Designing a minibinder against an ABM domain-containing protein

The target was an ABM domain-containing protein from Verrucomicrobiales.

Target sequence: MADHSSVVSIHPYFKIHEGKLDEVKALLPEFVAKVEDEEAALYYNFTLNGDELFCREGYVGAAGALAHVENVGPELDLLFSLVEMTRMEIHGPAEELEKLREPFAALNPTWWNYQCGLTGQGE

Starting binder sequence: MKLSPEAEKLLEELIEEAKKSNFYKAVLKNGPSLEEVLQFMIFTKIRSRRGFTPEQKEAAKEVLEYLKEKLKQ

Computed backbone of the complex, before any changes:
């Protein structure tokens, strides 16, 4: 059972290029198929608001977040021909976020330190 | 030169990948240096099941130290 207090979540915001919405929609299930074999992925959900795309994604710790980016490399390559990333947030416990500051620096995210929340059910 | 032949080869491969990928090209356009993007790539590949072989992991550690020294300026 995953410890939700250690969840690292990534919050990418994308603007879809004009005329590309259908191509983006067709690509999203390919991302999901790749994530299905990521042991550290806790949830992974794409949402749309018009021409804006967002992903609600969470991982067991910093290592899970890093592994995900490589795992979906081909899909990211295709996606970035169709969208621009306009904002990225990384949320999680301060200790886990410190592990990510150097690795994720190139993506220039904003950092959101975990304060409190619902922890695992069934404990 | 401070890199072993294995590390030099890995560095060249990572540079080629960074220059060909739409994702890494977009990242490079928005501010970070090539060295910063290469660090990011190494960090993701070390954690990925599809990333590096054990031999590549050793070379990657060497490349990572080299990149850190270049960035400390």
């Amino acid at each position: 059972m995953a410890d939700h207090s250690s969840v690292v979540s990534i919050h990418p915001y994308f603007k879809i290029h004009e005329g590309k919405l259908d191509e983006v929609k067709a690509l999203l299930p390919e991302f999901v198929a790749k994530v299905e074999d990521e042991e550290a992925a806790l949830y992974y959900n794409f949402t749309l608001n018009g021409d804006e795309l967002f992903c609600r994604e969470g991982y067991v710790g910093a290592a899970g977040a890093l592994a995900h980016v490589e795992n979906v490399g081909p899909e990211l390559d295709l996606l970035f021909s169709l969208v621009e990333m306009t904002r990225m947030e990384i949320h999680g416990p301060a200790e886990e976020l410190e592990k990510l500051r150097e690795p994720f620096a190139a993506l220039n995210p904003t950092w959101w330190n975990y304060q409190c929340g619902l922890t695992g059910q069934g404990e | 030169m401070k890199l072993s032949p294995e590390a030099e080869k890995l560095l060249e491969e990572l540079i080629e990948e960074a220059k060909k990928s739409n994702f890494y090209k977009a990242v490079l356009k928005n501010g970070p240096s090539l060295e910063e993007v290469l660090q990011f790539m190494i960090f993701t590949k070390i954690r990925s099941r599809r990333g590096f072989t054990p031999e590549q992991k050793e070379a990657a550690k060497e490349v990572l130290e080299y990149l850190k020294e270049k960035l400390k300026q």

Every structure and every change in binding described here was predicted, not measured.

1. The first design made the replacement p.Lys68His in binder helix 4, where the lysine had no steady contact with the target. Predicted affinity was essentially unaltered. The histidine only grazed target Glu102, probably too lightly to matter, and the starting binder remained the current lead.

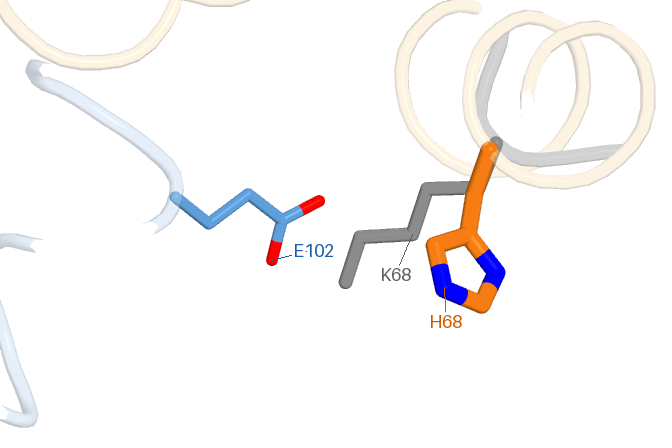
The site of p.Lys68His beside target Glu102, with the old side chain gray, the new one orange and target residues blue. Each close-up shows one of several predicted models, with close polar atoms joined by dashes; the text goes by what most predictions agree on, which may be fewer bonds.

2. The replacement p.Ser21Ala changed a binder loop serine that lightly touched target Asp77. Against the current lead, it was predicted to leave a far poorer binder. No reliable bound arrangement emerged. The lost hydroxyl may have organized the start of binder helix 2, as serines often do, but its slight contact did not explain the loss.

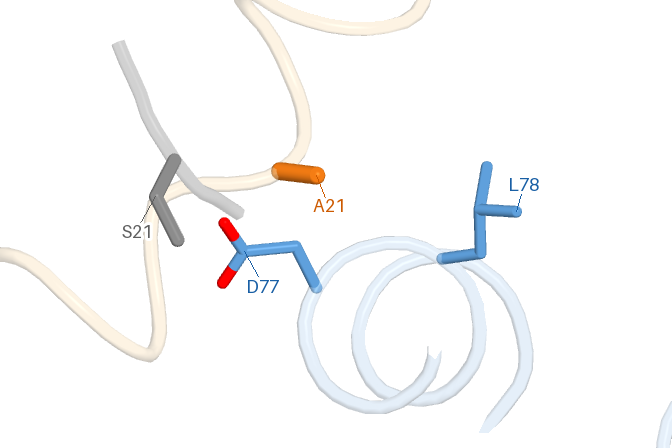
The site of p.Ser21Ala, with target Asp77 and Leu78.

3. This design combined p.Val37Phe in helix 3 with p.Ser48Glu in the following loop. The valine had grazed target Ala106, and the serine had rested against target Glu70. The variant was predicted to bind far less tightly than the current lead and could not be placed with confidence. Repulsion between the glutamates or crowding by the new ring could have been responsible.

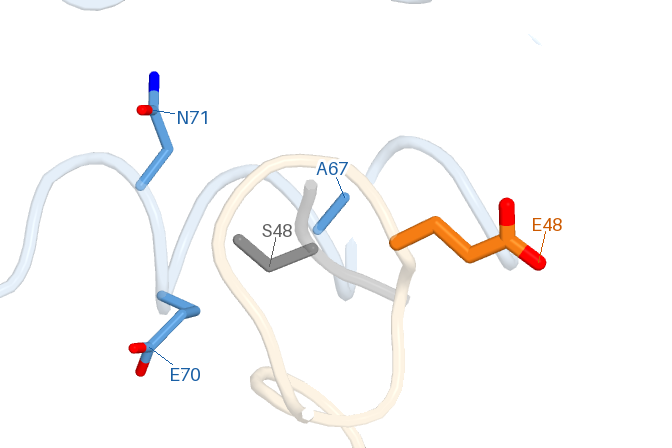
The p.Ser48Glu variant laid onto the earlier pose, with target Ala67, Glu70 and Asn71.

4. The replacements p.Val37Ile and p.Phe40Trp enlarged two side chains of binder helix 3. The valine had skimmed target Ala106, while the phenylalanine had nestled against target Val69, Phe104 and Leu107. The pair was predicted to impair binding severely, and no dependable complex was obtained. Tryptophan may have been too large for this hydrophobic patch, although its effect was not isolated.

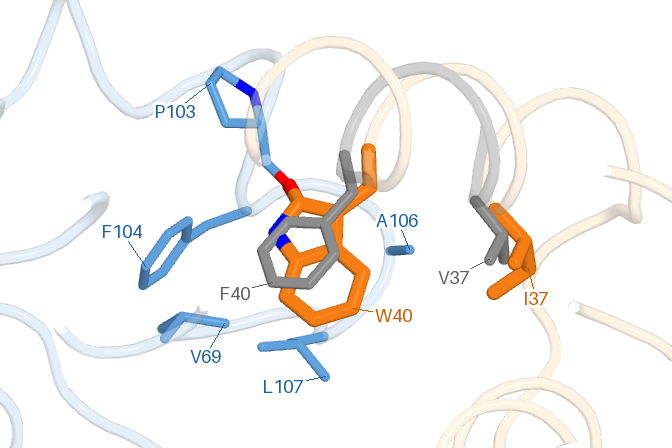
The sites of p.Phe40Trp and p.Val37Ile, with target Val69, Phe104, Ala106 and Leu107.

5. Here p.Glu8Gln changed a helix 1 residue with no steady target contact, and p.Ser48Ala changed the serine lying against target Glu70. Predicted binding went up, and this design became the current lead. The alanine kept the contact, while the glutamine made no lasting one. Binder Arg50 lost both an unfavorable approach to target Lys34 and a salt bridge with target Asp37. A resettled loop might have explained the gain, but neither replacement was tested alone.

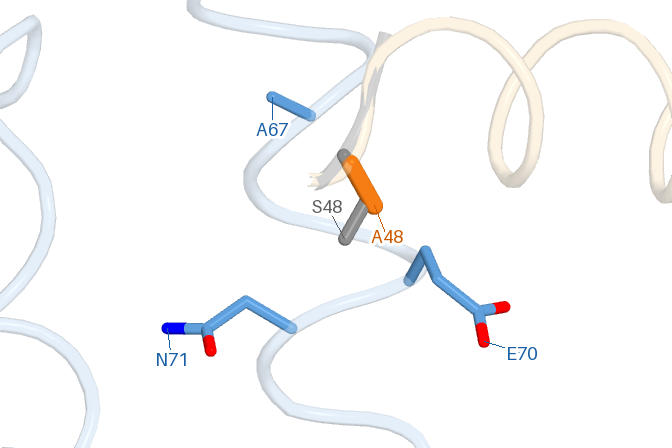
The site of p.Ser48Ala, with target Ala67, Glu70 and Asn71.

6. This design paired p.Phe43Lys in helix 3 with p.Arg49Lys in the loop. The phenylalanine had lain against target Glu102 and Pro103, and the arginine had formed a salt bridge with target Glu39. Predicted affinity was severely compromised. Binder Lys43 paired with target Glu102 and still met Pro103, but binder Lys49 only brushed target Asp37. The new salt bridge apparently could not repay the loss of the old one, the aromatic ring, or both.

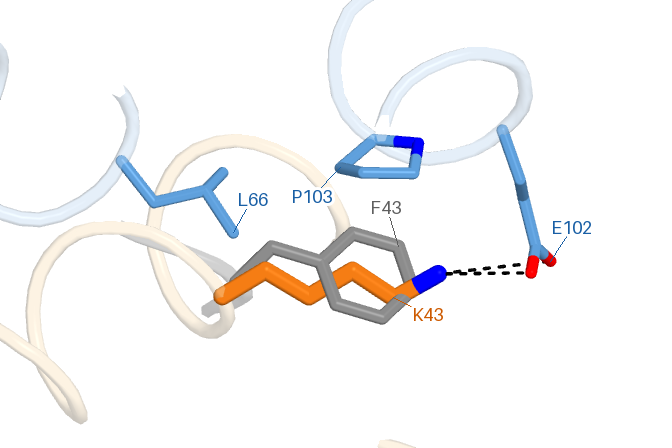
The site of p.Phe43Lys, with target Leu66, Glu102 and Pro103.

7. The replacements p.Glu36Ser and p.Arg47Met both lay in helix 3. The glutamate had grazed target Ala106, and the arginine had stretched across target Ala63, Leu66 and Ala67. Against the current lead, they were predicted to give a poorer binder. The serine skimmed target Ala105 and Ala106, while the methionine held no steady contact. Binder Asn22 also lost a hydrogen bond to target Asp77, and binder Thr44 left target Leu66, suggesting a wider loosening.

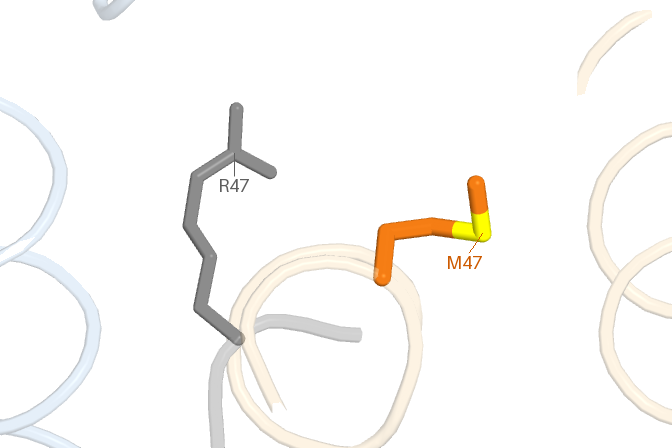
The site of p.Arg47Met, with the old binder laid onto the new pose and no target residue near enough to draw.

8. This design carried p.Asn22Asp in helix 2 and p.Arg49Ser. The asparagine had hydrogen-bonded to the backbone and side chain of target Asp77 and leaned on Phe80 and Ser81; the arginine had paired with target Glu39. The variant was predicted to bind far less tightly than the current lead, with no trustworthy bound structure. Aspartate probably faced repulsion from target Asp77, and serine could not supply the salt bridge.

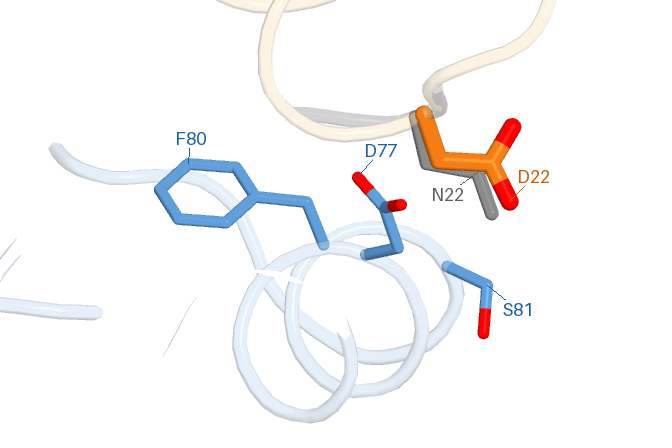
The site of p.Asn22Asp, with target Asp77, Phe80 and Ser81.

9. Next, p.Phe40Trp was combined with p.Lys68Arg. The phenylalanine had sat against target Val69, Phe104 and Leu107, and the lysine had just reached target Glu102. The pair was expected to impair binding greatly, and the binder's placement was uncertain. Two large losses now shared binder Trp40, strengthening the inference that it was too bulky without proving it.

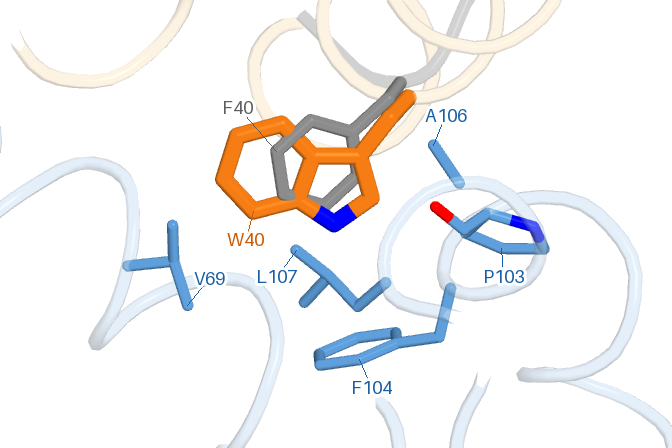
The site of p.Phe40Trp, with target Val69, Phe104 and Leu107.

10. The single replacement p.Arg47Ala shortened the side chain that had covered target Ala63, Leu66 and Ala67. Predicted binding went up sharply, making this the current lead. The alanine still fitted against target Leu66 and Ala67. A methyl group probably suited this nonpolar helical surface better than a long, charged chain. The earlier methionine design hinted that removing the charge was not enough, although it had carried a second replacement.

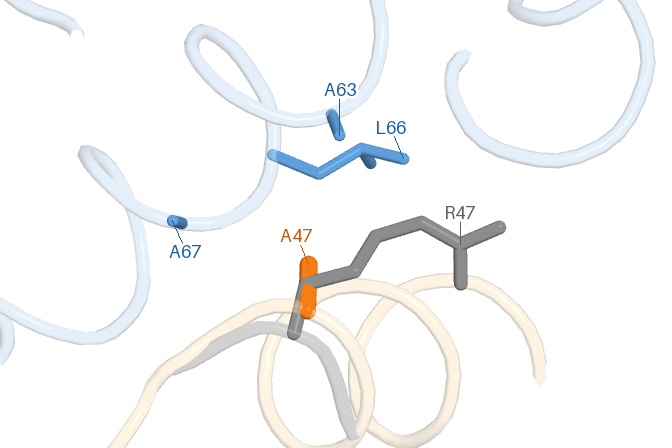
The site of p.Arg47Ala, with target Ala63, Leu66 and Ala67.

11. Two loop replacements, p.Pro32Ala and p.Ala48Gly, changed residues resting on target Ala106 and Glu70, respectively. Predicted affinity was improved, and both were carried forward. Binder Ala32 stayed on target Ala106, joined by binder Glu36, while the glycine only brushed target Ala67 and Glu70. Binder Lys45 lost its packing and salt bridge with target Glu70, and binder Asn22 lost a hydrogen bond to target Asp77. These contacts did not readily explain the gain; greater backbone freedom may have helped.

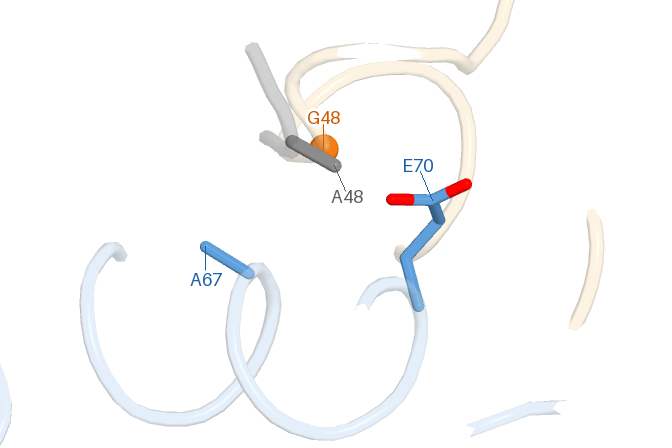
The site of p.Ala48Gly, with target Ala67 and Glu70.

12. This design introduced p.Phe43Arg and p.Lys68Arg. The phenylalanine had rested on target Pro103, and the lysine had grazed target Glu102. Against the current lead, binding was predicted to be about unchanged, so neither was kept. Both arginines formed salt bridges with target Glu102, and binder Arg43 and Phe40 both met target Pro103. The cost of taking charged groups out of water may have offset the new attractions.

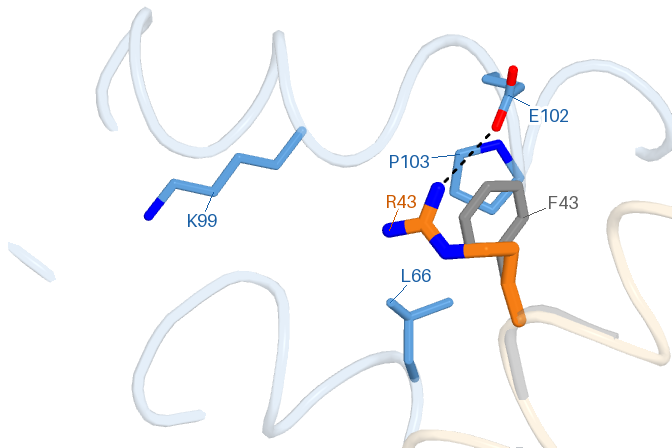
The site of p.Phe43Arg, with target Leu66, Lys99, Glu102 and Pro103.

13. The replacements p.Glu36Gln and p.Phe40Leu changed a glutamate lying on target Ala106 and the ring contacting target Val69, Phe104 and Leu107. The variant was predicted to bind more tightly and became the current lead. The glutamine kept its contact, and the leucine settled against target Phe104, Ala106 and Leu107, while binder Val27 left target Leu107. A smaller hydrophobic side chain may have fitted better, or a neutral amide may have suited the nonpolar surface.

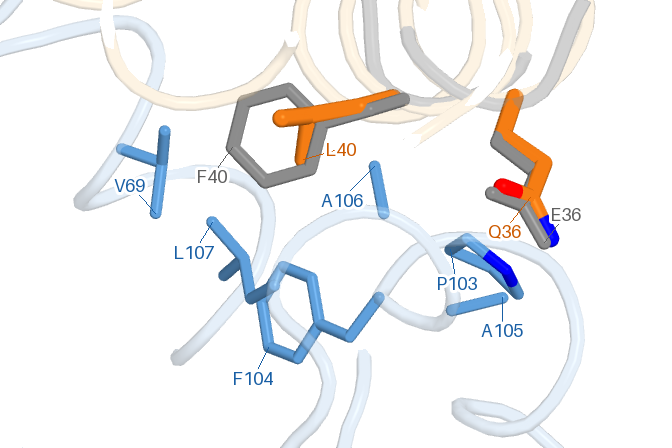
The sites of p.Phe40Leu and p.Glu36Gln, with target Val69, Phe104, Ala106 and Leu107.

14. The single replacement p.Thr44Arg changed a helix 3 threonine tucked against target Leu66, Val69 and Glu70. It was predicted to impair binding. The arginine formed a salt bridge with target Glu70 and a hydrogen bond to the Val69 backbone, and binder Ser21 and Phe23 gained hydrogen bonds to target Asp77. However, the contact with target Leu66 disappeared, and binder Ala47 left target Ala67. Close nonpolar packing probably mattered more than the added polar bonds.

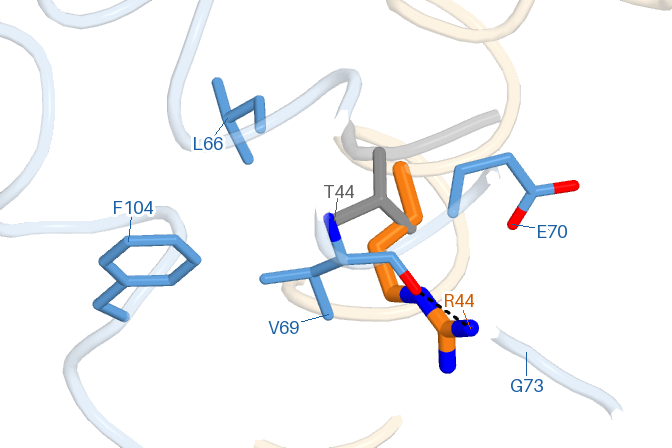
The site of p.Thr44Arg, with target Leu66, Val69 and Glu70.

15. This design joined p.Gln39Ile to p.Thr44Arg. The glutamine had hydrogen-bonded to target Glu102, and the threonine had contacted target Leu66, Val69 and Glu70. Predicted binding went down relative to the current lead. The isoleucine touched target Glu102 without a hydrogen bond, and the gains and losses of the preceding design recurred. The arginine was therefore a likely cause, and isoleucine did not rescue it.

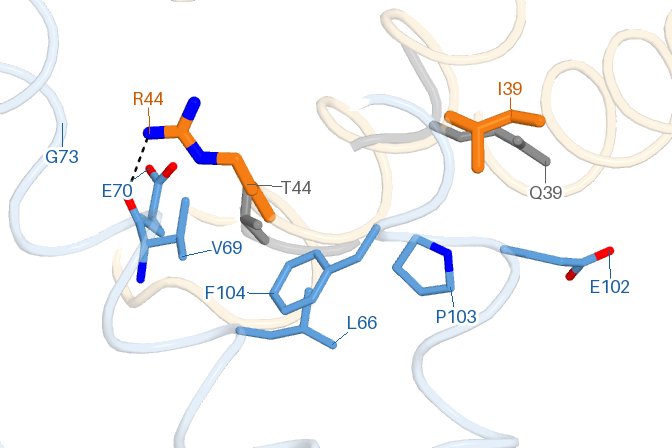
The sites of p.Thr44Arg and p.Gln39Ile, with target Leu66, Val69, Glu70 and Glu102.

16. The replacements p.Leu40Phe and p.Phe43Asn changed the leucine against target Phe104, Ala106 and Leu107 and the ring on target Pro103. Predicted affinity was compromised. Binder Phe40 exchanged target Ala106 for Val69, and binder Asn43 still met target Pro103. Binder Ser21 gained a hydrogen bond to target Asp77, but binder Thr44 left target Glu70. Either the restored bulk or the smaller, polar asparagine could have worsened the fit.

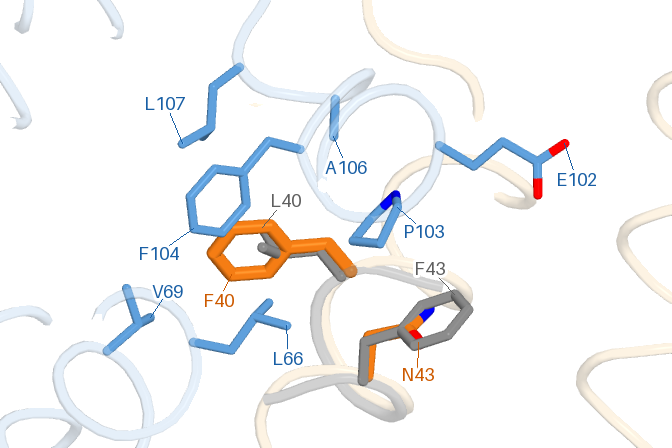
The sites of p.Leu40Phe and p.Phe43Asn, with target Val69, Pro103, Phe104 and Leu107.

Design 13 was the best overall, with a confidently modelled interface and far better predicted binding than the start. Relative to the starting binder, it carried p.Glu8Gln, p.Pro32Ala, p.Glu36Gln, p.Phe40Leu, p.Arg47Ala and p.Ser48Gly.

Final binder sequence: MKLSPEAQKLLEELIEEAKKSNFYKAVLKNGASLEQVLQLMIFTKIAGRRGFTPEQKEAAKEVLEYLKEKLKQ

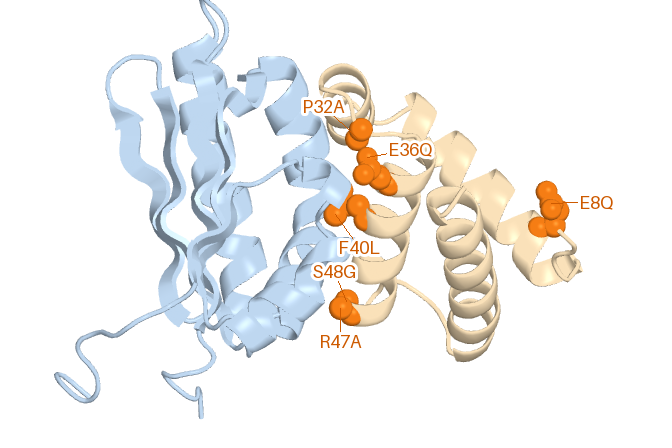
The whole final complex, with the target pale blue, the binder pale orange and side chains that differ from the start as orange spheres.

The predictions favored compact packing along binder helix 3. The clearest evidence supported alanine at binder position 47, against target Leu66 and Ala67, and threonine over arginine at position 44, against target Leu66, Val69 and Glu70. Paired replacements suggested a medium hydrophobic residue at binder position 40, facing target Phe104, Ala106 and Leu107, and a very small one at binder position 48. Binder Phe43 covered target Pro103, although arginine was tolerated there in one pairing.

On binder helix 2, the favored design kept neutral Asn22 hydrogen-bonded to target Asp77, with binder Ser21 just before it. Nonpolar binder Phe23, Ala26 and Val27 together covered target Leu76, Phe80, Ala106 and Leu107. Binder Gln39 and Arg50 supplied hydrogen bonds to target Glu102 and Asn71, respectively.

The predictions argued against alanine at binder position 21 and arginine at 44. Less directly, they disfavored tryptophan at 40, acidic residues at 22 or 48 facing the target's carboxylates, and replacing binder Arg49. Added salt bridges did not by themselves signal better predicted binding.